Side-chain swaps in a nanobody against a YozE SAM-like protein

The target was a YozE SAM-like domain-containing protein from Bacillaceae.

Target sequence: MVTKNGSKLSKTYFKSYMQLVMSSREFSLDEARAYAFAEIFQNDETTNGPASFEQFELAYEEMVAEQDLSN

Starting nanobody, numbered sequentially along the chain: EVQLLESGGGEVQPGGSLRLSCAASGFLSSFDFLSWYRQAPGKQREWVSTIMRDGFTIYAESVKGRFTISRDNAKNTLYLQMSSLRAEDTAVYYCATQRIREVGTRVYIEPDYWGQGTLVTVKP

In silico complex, binder last:
Amino acid sequence: MVTKNGSKLSKTYFKSYMQLVMSSREFSLDEARAYAFAEIFQNDETTNGPASFEQFELAYEEMVAEQDLSN
Amino acid sequence: EVQLLESGGGEVQPGGSLRLSCAASGFLSSFDFLSWYRQAPGKQREWVSTIMRDGFTIYAESVKGRFTISRDNAKNTLYLQMSSLRAEDTAVYYCATQRIREVGTRVYIEPDYWGQGTLVTVKP
């Protein structure tokens, strides 16, 4: 299985990835999500198993909420 | 204290290749992110590429498809394989380590250590 360690493809992992993309490439959160989905999941929800995609969605949802609080 | 030392820079013709190395005094596997940055004369330092602890990589658009970041944990060394080099790639290249910091649910990426740099010159 591609995902052999929950902490490696965890909510925190996905948040750190999207945070890195936002800061390094000056992407919006939605652009960072799209980039992460393309690079990590090859635009396929099943690439790393359903548990990994659930963690990815949770990461994005938390970042959206955190961004809204900063408005 | 971790010390980083870059090597492998030099002069190369356009279209040429170079492999940069970054040797560390501490274990590179203990950092969440390892990165390359570059600074051309008279310009601000810009990010080039990052490799995460699990091996996933990300590249600046200007180098994607031409540069490959990698690491060798046994040799405790970070690499940047550069190909199809252009005059615009002329710069001092720095390696850096970064860590994840969590505050509540928020995630931050903090620089830790920087190397001293290695000069890459692509001839006109």
């Amino acid at each position: 299985m591609v995902t052999k360690n929950g902490s490696k493809l965890s909510k925190t992992y996905f948040k750190s990835y999207m945070q890195l993309v936002m800061s390094s490439r000056e992407f919006s959160l939605d652009e960072a999500r799209a980039y992460a989905f393309a690079e990590i999941f090859q635009n396929d929800e099943t690439t790393n198993g359903p548990a990994s995609f659930e963690q990815f969605e949770l990461a994005y949802e938390e970042m959206v909420a955190e961004q809204d609080l900063s408005n | 204290e971790v010390q980083l030392l870059e090597s492998g820079g030099g002069e190369v013709q356009p279209g040429g290749s170079l492999r940069l190395s970054c040797a560390a005094s501490g274990f590179l596997s203990s950092f969440d992110f390892l990165s390359w940055y570059r600074q051309a004369p008279g310009k601000q330092r810009e990010w080039v590429s990052t490799i995460m602890r699990d091996g996933f990589t990300i590249y600046a658009e200007s180098v994607k498809g031409r540069f490959t970041i990698s690491r060798d944990n046994a040799k405790n060394t970070l690499y940047l394989q550069m190909s199809s080099l252009r005059a615009e790639d002329t710069a001092v290249y720095y390696c850096a380590t970064q860590r994840i910091r969590e505050v509540g649910t928020r995630v931050y990426i903090e620089p830790d250590y920087w190397g001293q740099g290695t000069l890459v010159t692509v001839k006109p």

Nothing here was measured experimentally; all structures and binding effects are computational predictions.

1. The first variant combined D54G and D112G. The binder's Asp54, in CDR2, lay against target Tyr13, while its Asp112, in CDR3, had no steady contact. Predicted affinity was higher, and this became the current lead. Gly54 made a backbone hydrogen bond to target Ser7, and Gly112 remained uninvolved. New hydrogen bonds also joined the backbone of binder Arg53 to target Tyr13, and binder Glu102 to target Thr12. Removing a carboxylate beside the aromatic ring may have let CDR2 settle, although neither swap was tested alone.

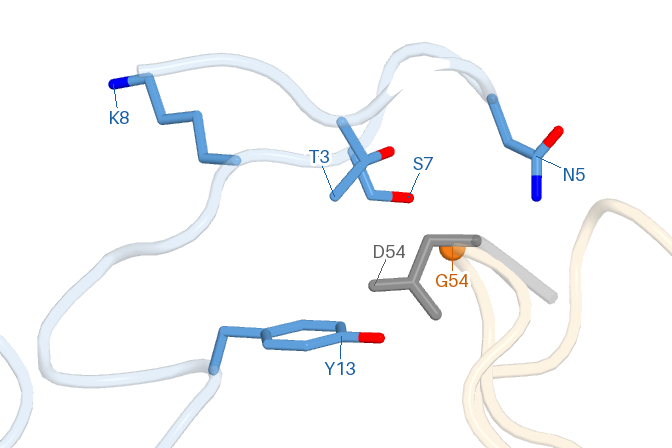
D54G, with the old side chain in gray, the new residue in orange, and target residues including Ser7 and Tyr13 in blue. These views use one predicted model apiece and draw its polar contacts as dashes; a bond that most other predictions lack is treated as absent in the text.

2. I100R replaced a CDR3 isoleucine that rested on target Ser16. The swap was predicted to weaken binding greatly. The variant could not be placed reliably on the target, so its contacts were unknown. A long, charged arginine was probably hard to accommodate where a compact nonpolar group had met the helix.

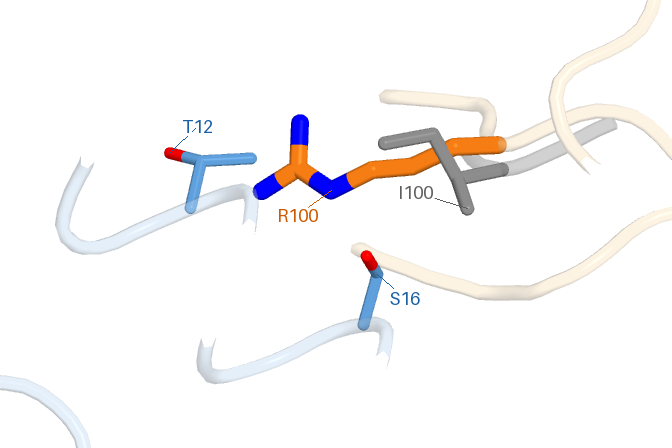
I100R laid onto the earlier design's pose, beside target Thr12 and Ser16.

3. M52Y and I58W changed CDR2 together. The binder's Met52 had touched target Tyr13 and Tyr17, and its Ile58 had touched target Tyr17, Leu20, Val21 and Tyr35. The calculation disfavored the pair. No dependable binding geometry emerged. Larger, rigid rings may have crowded this hydrophobic patch, but the loss could not be assigned to either swap.

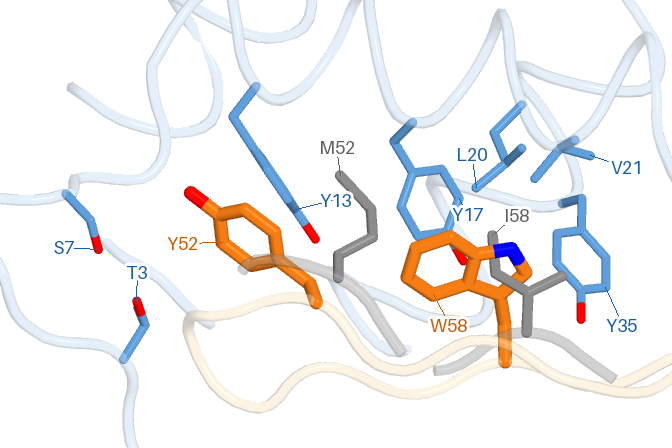
M52Y and I58W among target Tyr13, Tyr17, Leu20, Val21 and Tyr35.

4. F33K put lysine in CDR1, where phenylalanine had leaned on target Ser16 and Leu20. Predicted affinity was far lower. The arrangement of the complex became uncertain, leaving no contacts to interpret. One plausible cost was drawing a charged group out of water and placing it beside the target's leucine.

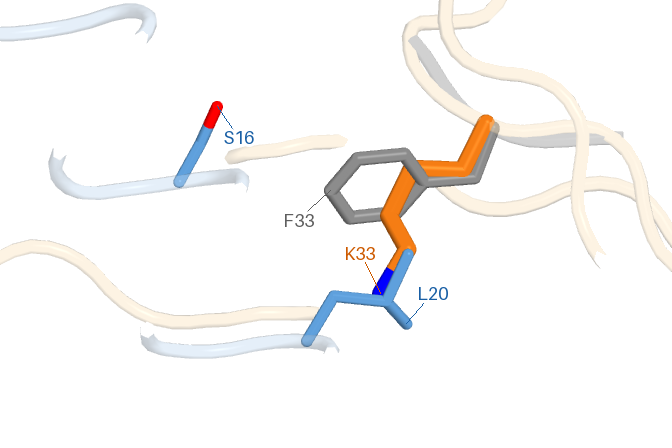
F33K superimposed on the earlier design's pose, near target Ser16 and Leu20.

5. E102D shortened the CDR3 glutamate that touched and hydrogen-bonded to target Thr12. It was predicted to impair binding severely. No trustworthy placement was found for this variant. Since aspartate keeps the charge but is a methylene shorter, reach toward the threonine may have been what mattered.

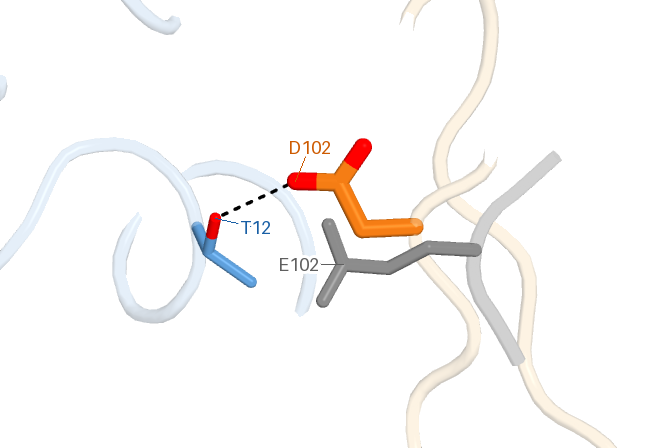
E102D beside target Thr12.

6. G54N replaced the CDR2 glycine whose backbone bonded to target Ser7. The variant was inferior by the score. Asn54 touched and hydrogen-bonded to target Tyr13, but binder Arg53 lost its backbone bond to that residue, and binder Thr105 lost contact with target Glu62. The new polar interaction may not have repaid the cost of stripping water from the amide.

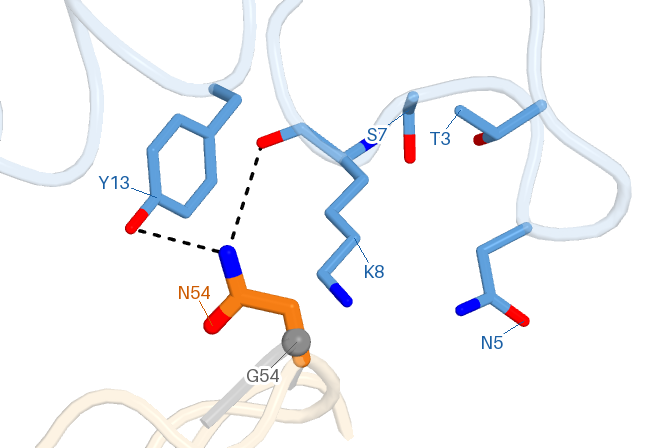
G54N with target Thr3, Asn5, Ser7, Lys8 and Tyr13.

7. I100V trimmed the CDR3 isoleucine lying against target Ser16. This was predicted to strengthen binding, and the swap was carried into the current lead. Val100 touched the same serine, so the contacts did not explain the gain. Taken with the arginine result, it suggested a tight space suited to a small nonpolar side chain.

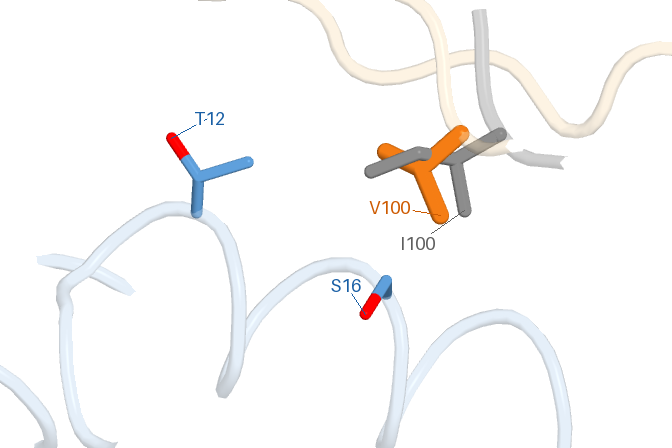
I100V next to target Thr12 and Ser16.

8. R106Y exchanged a CDR3 arginine that lay along target Glu66 and hydrogen-bonded to target Ser70. Predicted affinity was about the same, and the current lead stood. Tyr106 kept the glutamate contact without the serine bond, suggesting that neither that bond nor the positive charge was essential.

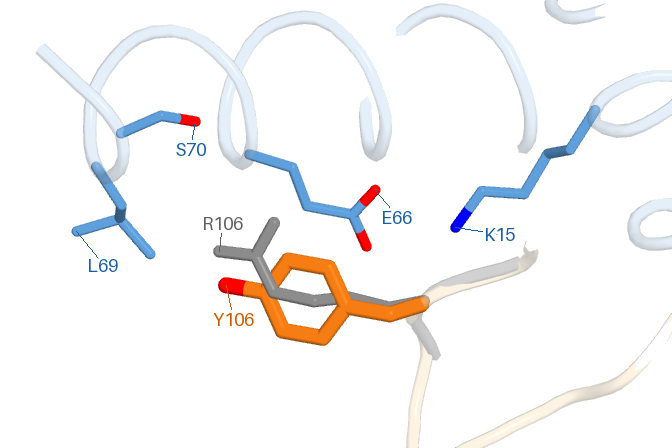
R106Y with target Lys15, Glu66, Leu69 and Ser70.

9. Y59K altered a CDR2 tyrosine whose backbone hydrogen-bonded to target Arg25. The calculation showed no clear preference, so tyrosine stayed. Lys59 made the same bond, as was reasonable for an interaction supplied by the main chain.

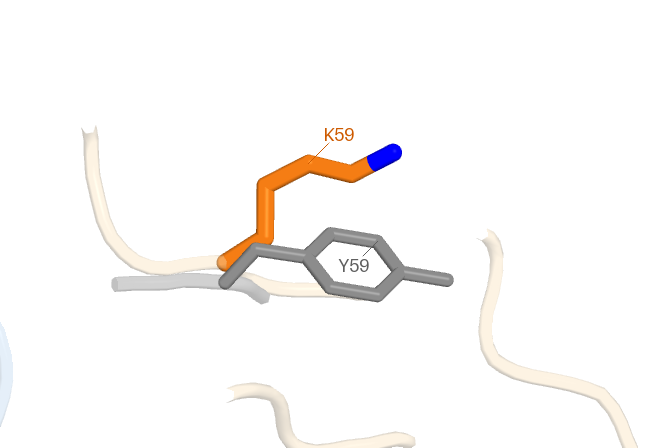
Y59K, with no target residue near enough to be drawn.

10. G54L added a branched side chain in CDR2, where the current lead's glycine only grazed target Tyr13. The variant was comparable by the score and was not adopted. Leu54 met target Ser7 and Tyr13, while binder Arg53 lost its backbone bond to the latter. Nonpolar contact may have offset that loss better than asparagine's polar contact had, so size alone did not seem to govern this position.

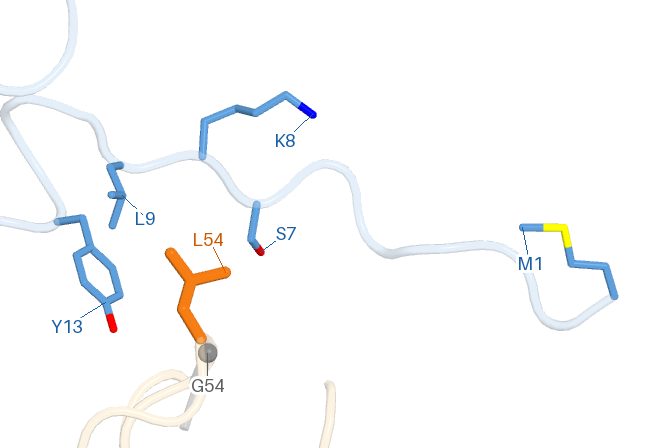
G54L near target Ser7, Lys8, Leu9 and Tyr13.

11. F33S removed the CDR1 ring that contacted target Ser16 and Leu20. The calculation favored the swap, making this variant the current lead. Ser33 only brushed target Leu20, and binder Thr50 lost contact with that leucine. However, binder Met52 now reached target Ser16, and the backbones of binder Thr57 and Tyr59 gained hydrogen bonds to target Tyr17 and Tyr35, respectively. A small, neutral residue apparently let CDR2 sit closer, which neither phenylalanine nor a long, charged lysine would readily allow.

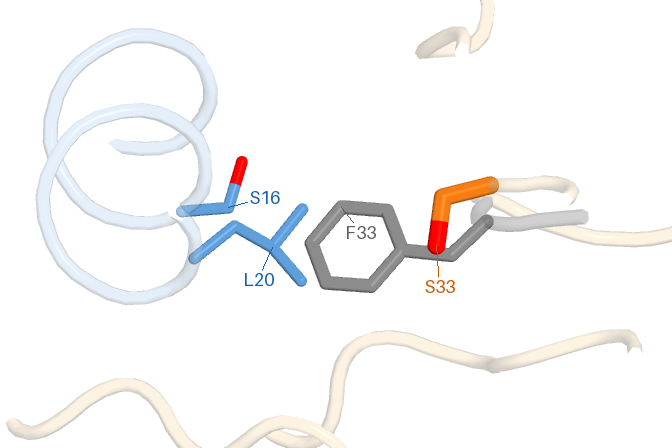
F33S facing target Ser16 and Leu20.

12. S33F and R53K restored the CDR1 phenylalanine and changed a CDR2 arginine. The binder's Ser33 had scarcely reached target Leu20, and its Arg53 had made a backbone bond to target Tyr13. Together the swaps were predicted to weaken binding sharply. Lys53 kept that bond, and the earlier contacts of binder Phe33 and Thr50 returned, but the gains at binder Met52, Thr57 and Tyr59 disappeared. This supported the idea that the ring obstructed CDR2. Lysine may have added to the penalty, though it was not tested alone.

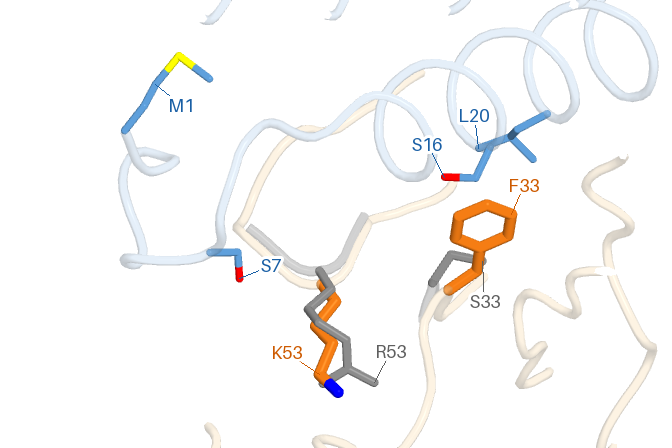
S33F and R53K with target Met1, Ser7, Ser16 and Leu20.

13. F56D and T57V changed neighbors in CDR2. The phenylalanine had contacted target Lys4, Tyr13, Tyr17 and Ile40, and the threonine's backbone had bonded to target Tyr17. Predicted affinity was much lower. Asp56 still touched both tyrosines and hydrogen-bonded to target Tyr13, but no longer reached the lysine or isoleucine, while Val57 only skimmed target Tyr17. The backbone bonds from binder Arg53 to target Tyr13 and from binder Tyr59 to target Tyr35 vanished, and binder Lys64 came near the like charge of target Arg25. Putting a carboxylate into a largely hydrophobic patch was a likely cost, although the two effects were not separated.

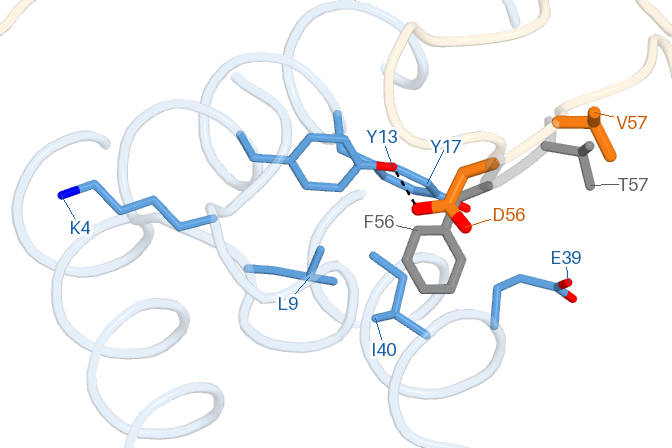
F56D and T57V among target Lys4, Tyr13, Tyr17 and Ile40.

14. Y59K was tried again, now with the CDR2 tyrosine's backbone bonded to both Arg25 and Tyr35 of the target. It was predicted to improve binding and joined the current lead. Lys59 retained both bonds, while binder Lys64 lost its salt bridge to target Glu39 and binder Arg106 lost its bond to target Ser70. These contacts did not account for the gain. The same swap had been neutral before F33S, so its value appeared to depend on the surrounding sequence.

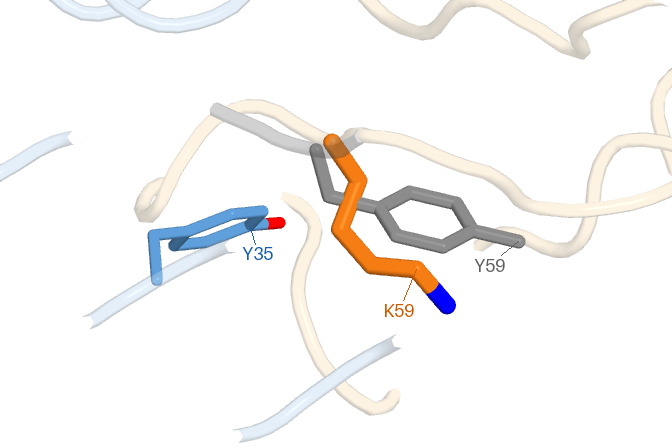
Y59K beside target Tyr35.

15. M52F replaced the CDR2 methionine nestled among target Tyr13, Ser16, Tyr17 and Leu20. By the score, the variant was far inferior. Phe52 touched the same residues and binder Ile58 gained contact with target Arg25, but binder Phe56 lost target Lys4, and binder Glu102 lost its hydrogen bond to target Thr12. A rigid ring may have shifted the interface where flexible methionine had fitted, consistent with the earlier variant containing M52Y.

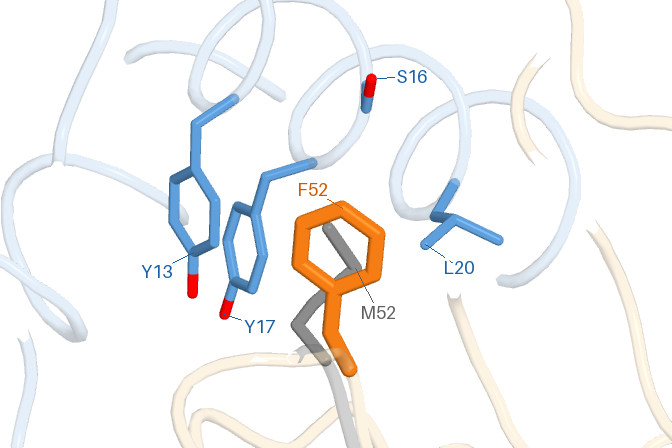
M52F with target Tyr13, Ser16, Tyr17 and Leu20.

16. R106Q removed the charge from the CDR3 arginine, which now touched target Glu66 and hydrogen-bonded to its backbone. Predicted binding was essentially unchanged, and arginine was retained. Gln106 preserved the contact without the bond, implying that the bond contributed little.

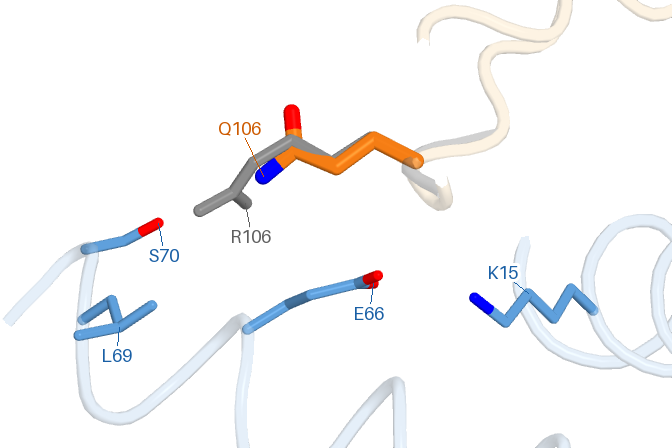
R106Q near target Lys15, Glu66, Leu69 and Ser70.

17. R106Y was repeated on the current lead, replacing the same arginine that lay against target Glu66 and bonded to its backbone. The calculation rated the two designs about equally, and the swap was not kept. Tyr106 also rested on the glutamate, a contact that chemically different side chains seemed able to supply.

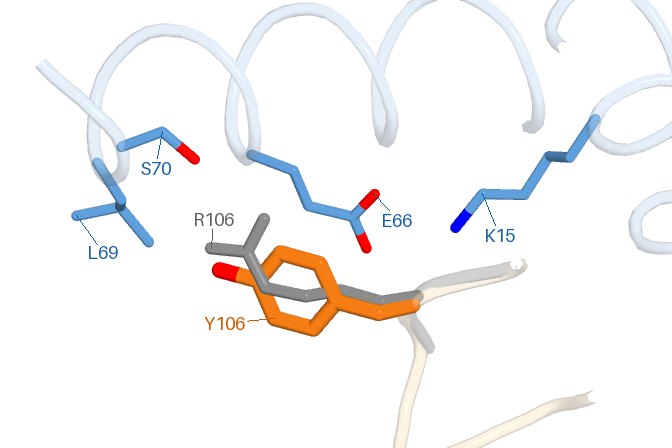
R106Y alongside target Lys15, Glu66, Leu69 and Ser70.

The best design overall was variant 14, carrying F33S, D54G, Y59K, I100V and D112G. Its predicted affinity was far higher than that of the starting nanobody, and its interface was modelled with confidence.

Final sequence: EVQLLESGGGEVQPGGSLRLSCAASGFLSSFDSLSWYRQAPGKQREWVSTIMRGGFTIKAESVKGRFTISRDNAKNTLYLQMSSLRAEDTAVYYCATQRVREVGTRVYIEPGYWGQGTLVTVKP

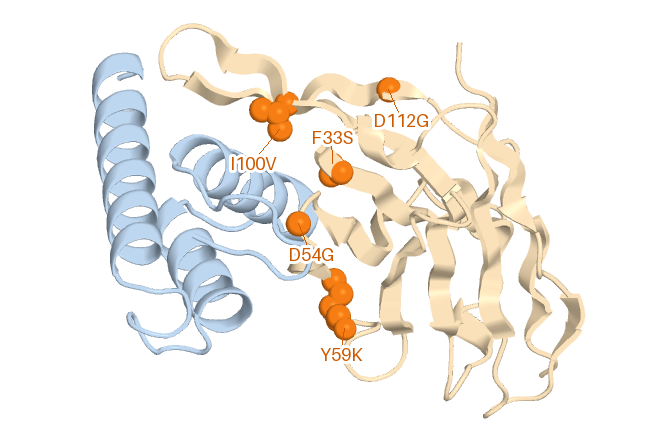
The whole final complex, with the target in pale blue, the binder in pale orange and side chains that differ from the start as orange spheres.

The predictions favored a binder whose CDR2 fitted closely over target Tyr13, Tyr17, Leu20, Val21, Tyr35 and Ile40. The binder covered this patch with flexible Met52, aromatic Phe56 and aliphatic Ile58, though the last two were changed only in pairs. Backbone hydrogen bonds from its residues 53, 54, 57 and 59 completed the fit, with Gly54 finally bonding to the backbone of target Lys4. Small binder residues were favored nearby: serine at 33, valine at 100 and glycine at 54, where leucine was also tolerated. Lysine at 59 helped only once serine occupied 33.

In CDR3, the calculations favored the full reach of Glu102 toward target Thr12, while position 106 accepted arginine, glutamine or tyrosine. Other modelled contacts went untested: binder Trp47 and Glu61 around target Arg25, and binder Thr105, Val107 and Ile109 along the target helix from Lys15 to Leu20. The predictions argued against long, positively charged side chains at binder positions 33 and 100, rings at 33 and 52, asparagine at 54, a shorter acid at 102 and, less certainly, an acid at 56 or tryptophan at 58.